User: What is the target, and where does the binder sit?

Advisor: It is a small secreted protein from an unclassified Streptomyces, or possibly one domain of it. The site runs along its helices and adjoining loops, mixing hydrophobic and charged side chains.

User: Here is the target: MLVLSGCGGEDDGQKKTDAWAKKVCDAWGPQLKKIESSNVDIKRVATESSKPEEVQQTDSAAFQVMSEAYKSMGTALTGAGVPPVKGGEETQNAAVQGFAATSKGYADLKVKMDALDVKDQTKFAEGLKEVAGGLEAATQGGKQALDKLKTGGLDKAMNGQPGCQVQTTTAG

And here is the starting minibinder: QKESKSAADEIRSLLNSSPELRPYEEEVEKELKEAEEKDGGSADAKIAAELLIQAIEPILLIELRIEKFEK

Folding the sequences together gives this model.
């Protein structure tokens, strides 16, 4: 914004931070949409009369997409370079590590989902409890990554970017 | 169905329109309120609140399916 010095002569640090956030959030936008679409698929088989085979196939595909999306979000952080803020390298490394942990968690959950016994609904449900527990642990990495970006002073720049805004309405 | 609302309002609407998620509504509402307090105390929850729901939504949905298969 042109608050400090009129046209184009702003504090270079804030301008670079906004450019960093735009680069990250432009890359994140498509990935967040893939995660949302995968959640829609999981919701469909959670709320409909779906057999274990259909739940297994749908959730496995969703976990693979989510794993790839979180990996891409971490790659986008690395690709944007160190954010030009105090402690930016430590913040970036911690956030990348958190997204990598979540990506790996979803990949591991896909493997576990594929191994579930679809012939016995009670055993399938018991296996899903293990999947849910592993997913809970995996999402902590991504949550911590977002908290690190926020406490690292990047949240204002990122909140201003359309690509970092999640929509919960029906996908078009 | 399509509305211009704050992100927090849309997340709350999703929870209200998905009765299968009711057992987790209290926990999610607590986290939404904490995010709003951190982000300046408005009903406009920011990126943190929106991304939190995306992170926990699959947990809630899979737990709903677990319950259905156990019955």
């Amino acid at each position: 914004m042109l608050v400090l010095s009129g046209c184009g002569g702003e504090d270079d640090g804030q301008k670079k931070t906004d450019a960093w956030a735009k680069k990250v959030c432009d890359a994140w936008g498509p990935q967040l949409k893939k995660i949302e679409s995968s959640n829609v698929d999981i919701k469909r088989v959670a709320t409909e009369s779906s057999k274990p085979e259909e739940v297994q196939q749908t959730d496995s595909a969703a976990f693979q997409v989510m794993s790839e999306a979180y990996k891409s979000m971490g790659t986008a952080l690395t690709g944007a370079g160190v954010p030009p803020v105090k402690g930016g390298e430590e913040t970036q490394n911690a956030a990348v590590q958190g997204f990598a942990a979540t990506s790996k968690g979803y990949a591991d959950l896909k493997v576990k989902m594929d191994a579930l016994d679809v012939k016995d609904q009670t055993k399938f449900a018991e296996g899903l409890k293990e999947v849910a527990g592993g997913l809970e642990a995996a999402t902590q990495g991504g949550k911590q990554a977002l908290d690190k970006l926020k406490t690292g002073g990047l949240d204002k720049a990122m909140n201003g970017q359309p690509g970092c805004q999640v929509q919960t309405t029906t996908a078009g | 169905q399509k509305e211009s609302k704050s992100a927090a309002d849309e997340i709350r609407s999703l929870l209200n329109s998905s009765p299968e998620l009711r057992p987790y509504e209290e926990e999610v509402e607590k986290e939404l309120k904490e995010a709003e307090e951190k982000d300046g105390g408005s009903a406009d929850a920011k990126i943190a609140a929106e991304l939190l729901i995306q992170a926990i939504e699959p947990i809630l949905l899979i737990e709903l399916r677990i319950e259905k298969f156990e019955k």

How should I read the results?

Advisor: All structures and binding changes are computed predictions, unconfirmed by measurement. Each mutant is compared with the parent sequence, the best binder so far.

User: What does S18P+E50A do?

Advisor: It is predicted to weaken binding. Binder Ser18 lies in a loop without steady target contact, while Glu50, on the third helix, rests against target Val166. The mutant cannot be placed reliably, so the cause is unclear.

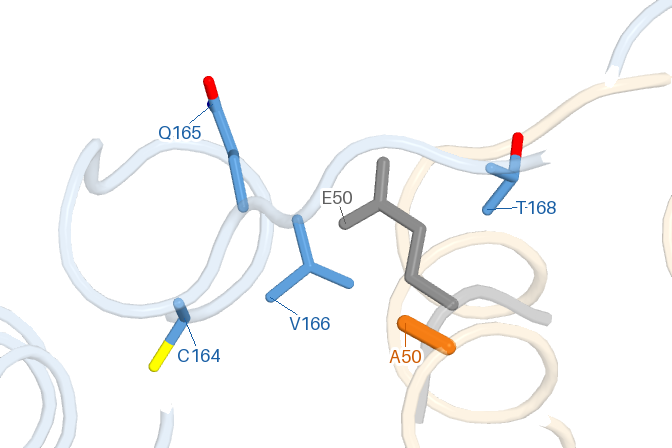
E50A near target Val166, with the old side chain gray, the new one orange and target residues blue. Throughout, dashed lines are the polar contacts of just the one model drawn; only those that persist from model to model count as bonds in the text.

User: And E20D+E70K?

Advisor: Weaker binding is predicted. Binder Glu20 has no steady partner, but Glu70 forms a salt bridge with target Lys129. Reversing that charge could cause repulsion, though the mutant's pose is uncertain.

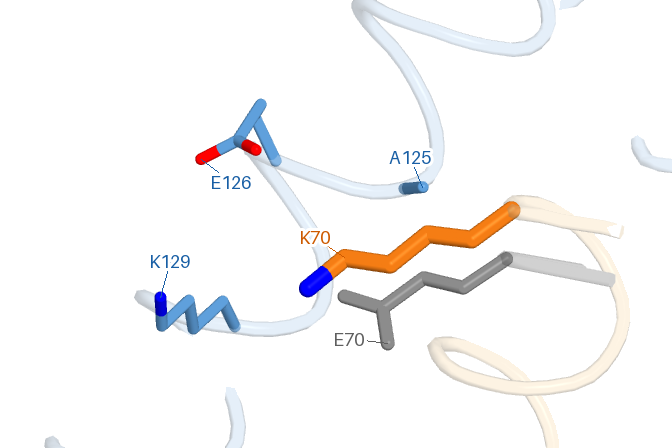
E70K beside target Glu126 and Lys129.

User: What about E10H+F69I?

Advisor: This is predicted to weaken binding. Binder Glu10 only grazes the target, whereas Phe69 nestles among target Pro52, Val55, Phe124 and Leu128. Isoleucine may underfill that pocket, but no dependable structure shows it.

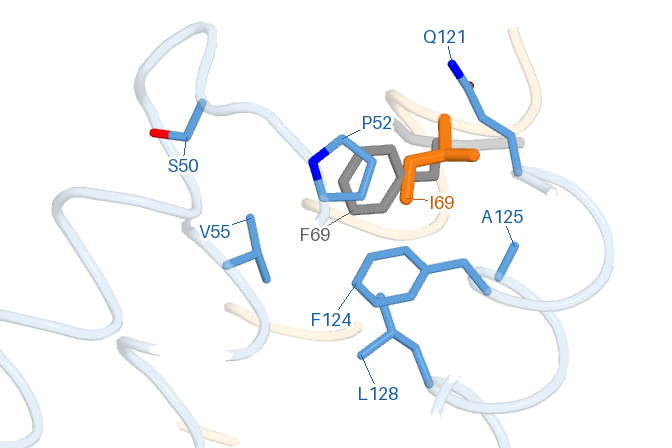
F69I among target Pro52, Val55, Phe124 and Leu128.

User: And E10A+F69Q?

Advisor: Binding is again predicted to weaken, with no trustworthy pose. Polar glutamine seems a poor replacement for a ring in a hydrophobic pocket, although binder position 10 changes too.

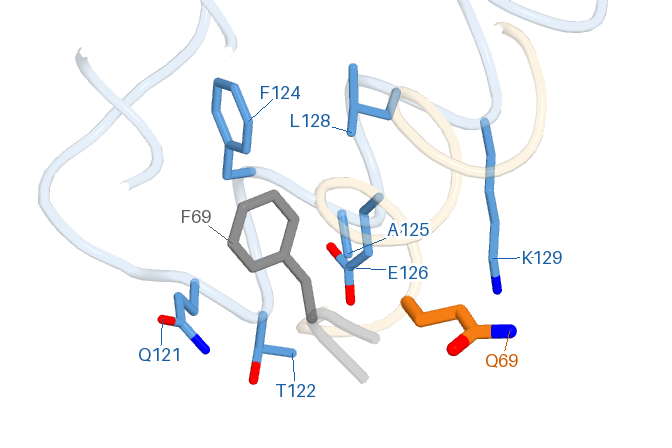
F69Q, laid onto the earlier pose, near target Phe124 and Leu128.

User: How does K46Y+I59T fare?

Advisor: The prediction is weaker binding. Binder Lys46 brushes target Asn159, and binder Ile59 lies against target Leu135 and Glu136. Threonine may sacrifice hydrophobic contact, but the mutant's placement is unresolved.

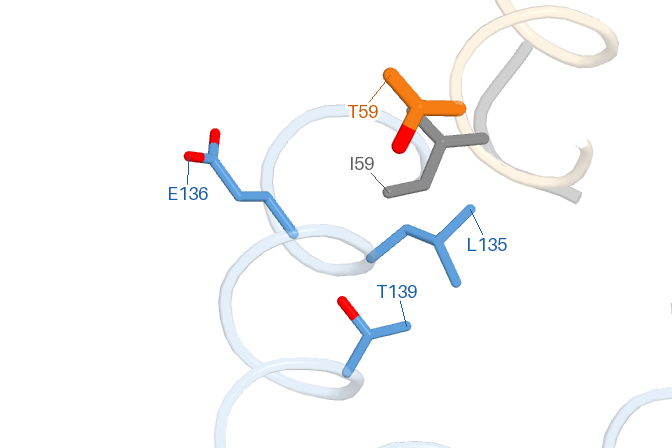
I59T near target Leu135 and Glu136.

User: What about K2S+L61F?

Advisor: It is predicted to strengthen binding and becomes the parent sequence. Binder position 2 has no steady contact either way. Phe61 meets target Ile42, Lys43 and Ala46, as leucine does, and its broader ring plausibly covers them better.

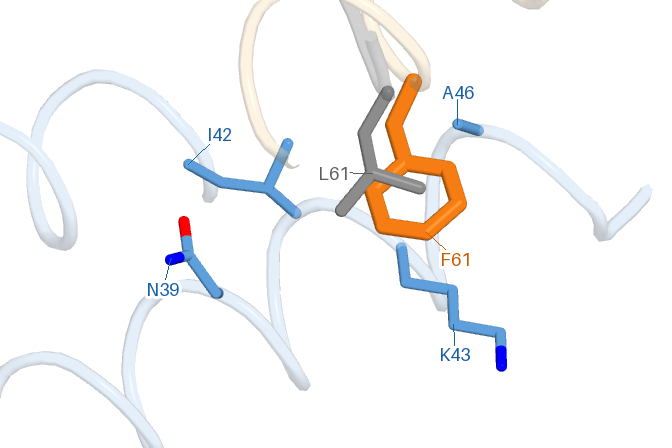
L61F against target Ile42, Lys43 and Ala46.

User: And E31K+F61Q?

Advisor: This pair is predicted to weaken binding. The pose shifts, and binder Gln61 leaves target Ile42 and Ala46, touching Lys43 and Thr47. Binder residue 31 trades salt bridges with target Lys143 and Lys150 for pairing with Glu136. Either change could be costly.

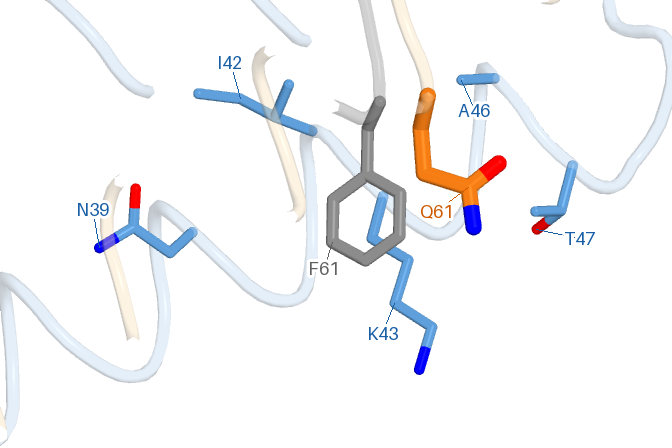
F61Q near target Ile42, Lys43 and Thr47.

User: What happens with E3L+A55G+I62Y?

Advisor: Binding is predicted to weaken greatly, and no reliable pose emerges. Binder Glu3 lacks steady contact, Ala55 touches target Thr139, and binder Ile62 meets target Phe63 and Leu128. Glycine might destabilize the helix, or tyrosine might crowd the interface.

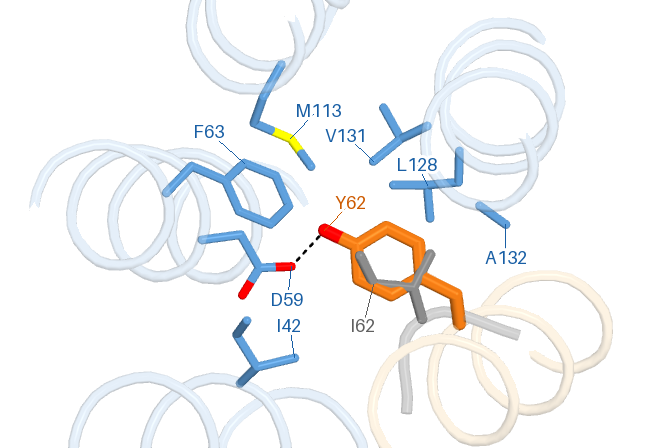
I62Y near target Phe63 and Leu128.

User: And D44L+P58Q?

Advisor: Stronger binding is predicted, so both substitutions carry forward. In a shifted pose, binder residue 44 leaves target Lys156 for a largely hydrophobic patch including Trp28, Leu149 and Met158. Binder Gln58 hydrogen-bonds to target Asn39 and Tyr106, which proline's side chain cannot do. Removing proline may also steady the third helix.

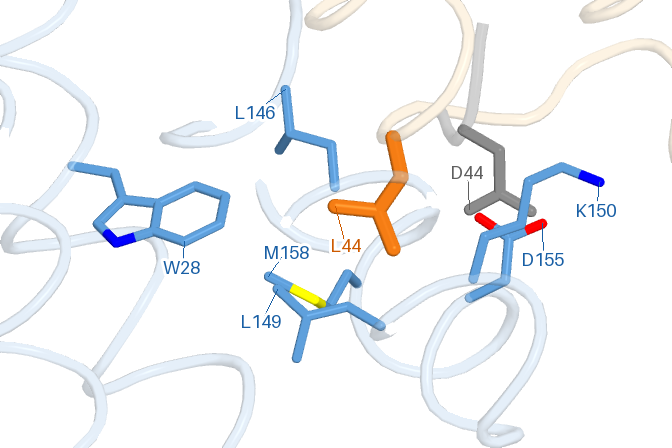
D44L near target Trp28, Leu149 and Met158, with the old binder laid onto the new pose.

User: What does E10Q+E57I do?

Advisor: Predicted binding is about the same, and the parent sequence stays. Binder position 10 still lacks steady contact, while Ile57 replaces a hydrogen bond to target Asn39 with packing, apparently an even trade.

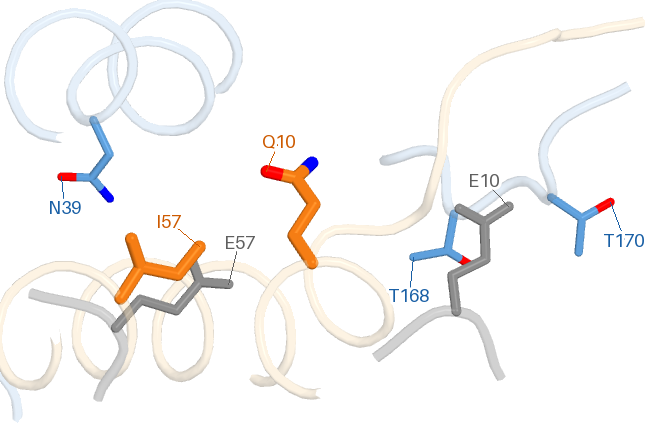
E57I and E10Q with target Asn39, Thr168 and Thr170.

User: And K38D+I47L+F61W?

Advisor: Little change is predicted, so none is kept. Binder Asp38 gains a salt bridge with target Lys150. Binder Leu47 retains the same target neighbours, including Trp28 and Leu32, and binder Trp61 retains phenylalanine's, suggesting both sites tolerate similar side chains.

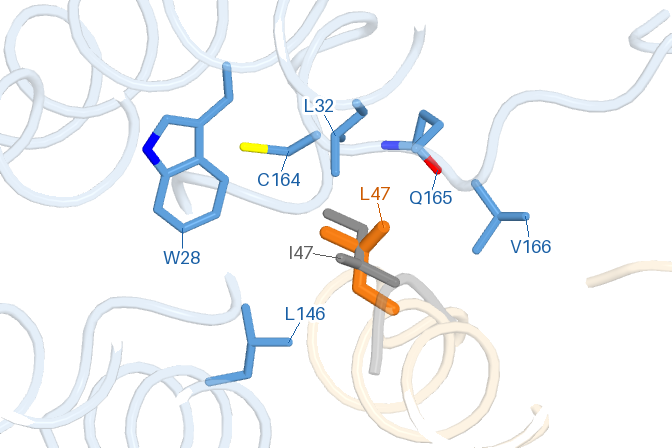
I47L among target Trp28, Leu32 and Leu146.

User: How about A45D+A55R?

Advisor: It is predicted to strengthen binding greatly and becomes the parent sequence. Binder Asp45 forms a salt bridge with target Lys150, which alanine hardly reaches. Binder Arg55 hydrogen-bonds to target Thr139 and extends the packing to Leu135 and Glu136. Binder Glu34 also pairs with target Lys143. Both substitutions plausibly suit the nearby charges.

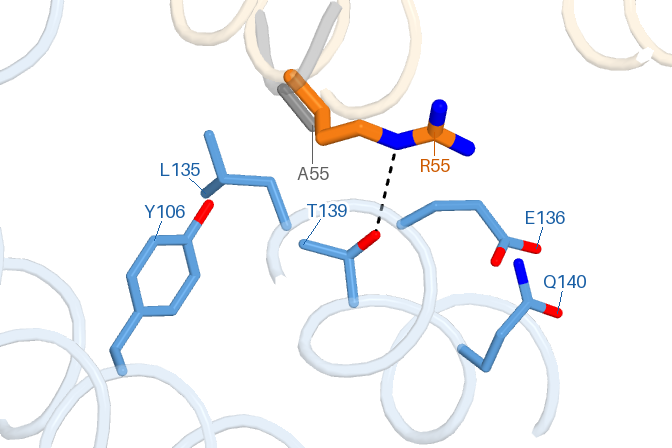
A55R beside target Leu135, Glu136 and Thr139.

User: And E34A+D45N?

Advisor: Much weaker binding is predicted. Binder Ala34, on the second helix, loses the salt bridge to target Lys143, and binder Asn45 holds target Lys150 by a hydrogen bond instead of a charge pair. These lysines seem to favor acidic partners.

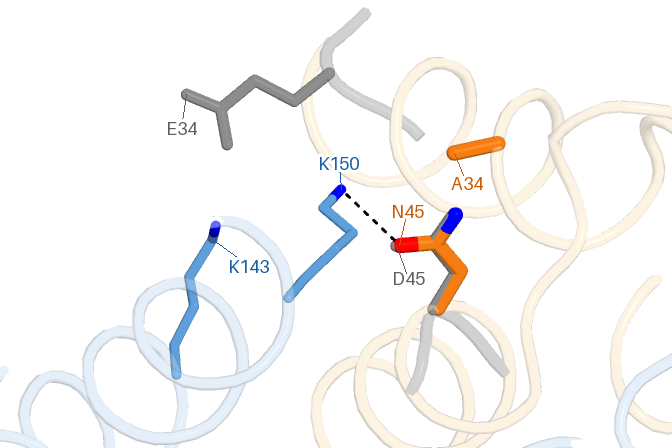
D45N and E34A with target Lys143 and Lys150.

User: What about E34H+Q58Y?

Advisor: This is predicted to weaken binding sharply. The bridge to target Lys143 disappears again. Binder Tyr58 exchanges hydrogen bonds with target Asn39 and Tyr106 for bonding to Asp59 and packing around Phe63. The two effects cannot be separated.

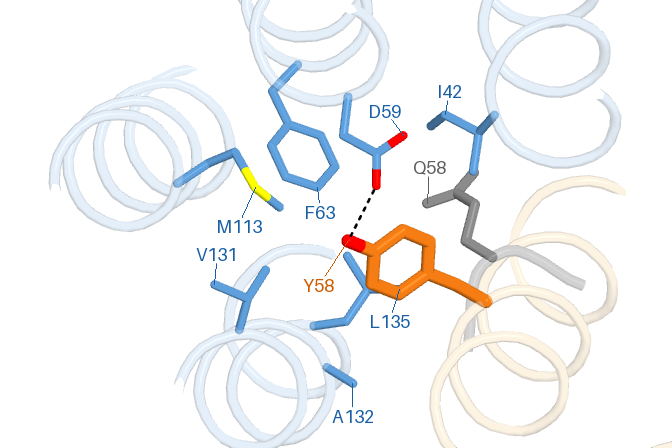
Q58Y near target Asp59, Phe63 and Leu135.

User: And K5W+Q58F+R65Y?

Advisor: Predicted binding holds level, leaving the parent sequence in place. The pose shifts, and binder Trp5 reaches target Val166. Binder Phe58 and Tyr65 give up hydrogen bonds but meet target Phe63 and Phe124, respectively. The bridge to target Lys143 goes here too, so new packing may compensate.

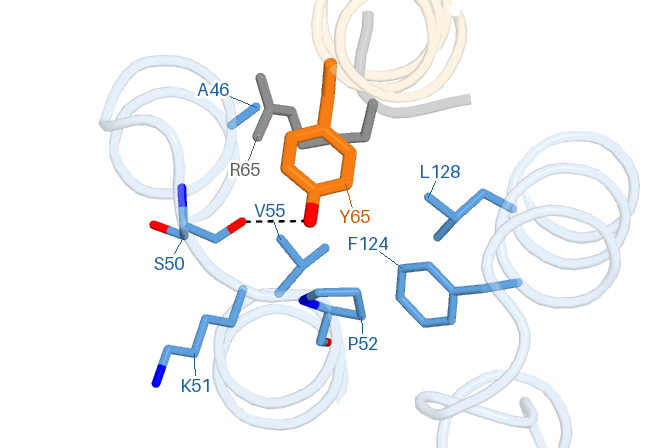
R65Y among target Ala46, Val55 and Phe124.

User: What does L44Y+F69Y do?

Advisor: It is predicted to leave binding essentially unchanged and is not kept. Both tyrosines occupy much the same patches as their predecessors. Binder Tyr69 adds hydrogen bonds to the backbone of target Ser50 and Lys51, without evident net benefit.

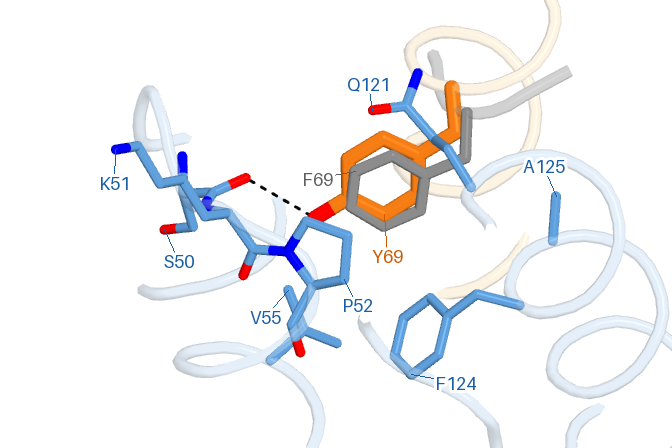
F69Y near target Ser50, Lys51 and Phe124.

User: And S42G+K46Q+I66A?

Advisor: Binding is predicted to strengthen, and all three carry forward. Binder positions 42 and 46 remain peripheral. Ala66 keeps contact with target Leu128 and Lys129 and adds Ala125, while binder Glu63 and Glu67 now reach that lysine. A smaller side chain may permit a closer approach.

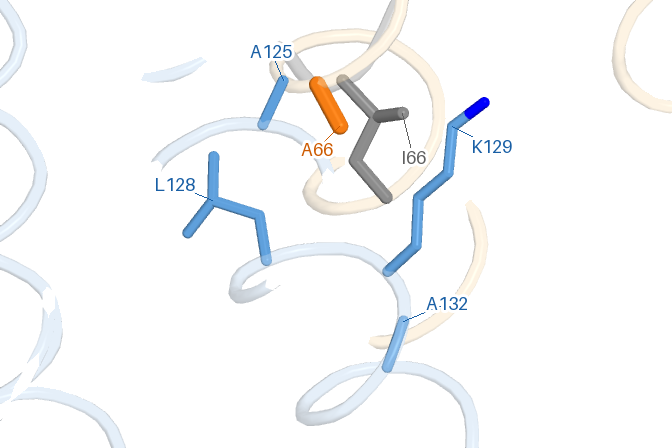
I66A against target Ala125, Leu128 and Lys129.

User: How does Q46L+Q54M fare?

Advisor: It is predicted to weaken binding greatly. Binder Leu46 settles against target Val166, and binder Met54 extends from target Asn39 to Ile35 and Glu36. That added packing does not explain the loss. Rearranged salt bridges may contribute, as binder Glu34 switches from target Lys143 to Lys150.

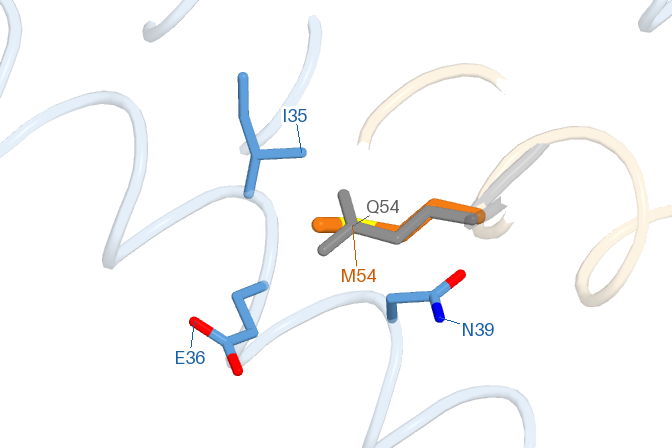
Q54M beside target Ile35, Glu36 and Asn39.

User: Which design is best overall?

Advisor: The one carrying K2S+S42G+D44L+A45D+K46Q+A55R+P58Q+L61F+I66A, predicted to bind far more strongly than the start: QSESKSAADEIRSLLNSSPELRPYEEEVEKELKEAEEKDGGGALDQIAAELLIQRIEQILFIELRAEKFEK

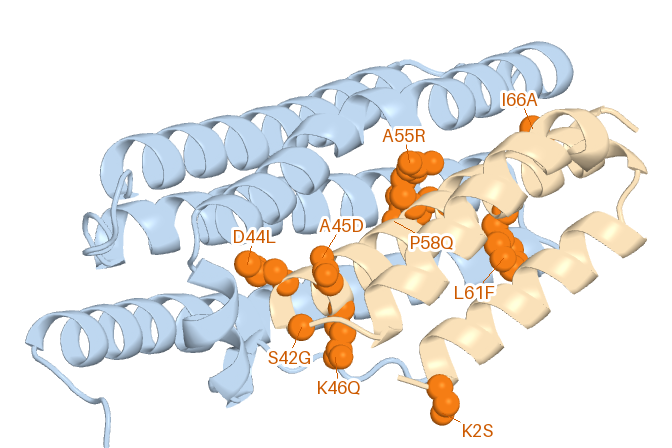
The final complex, with the target pale blue, the binder pale orange and changed side chains as orange spheres.

User: So what does this target want from a binder?

Advisor: The predictions favor a long helix with hydrophobic residues at binder positions 44 and 47 against target Trp28, aliphatic ones at binder 51, 59 and 62, and aromatic rings at 61 and 69. They also favor hydrogen bonding from binder Arg55 and Gln58, a small residue at 66, and acids at 34, 45 and 70 facing target Lys143, Lys150 and Lys129.

They disfavor mutants that remove those acids, put glutamine at binder 61 or lose the ring at 69, and extra contact alone promises no gain. Because the substitutions come in groups, each positional preference remains an inference.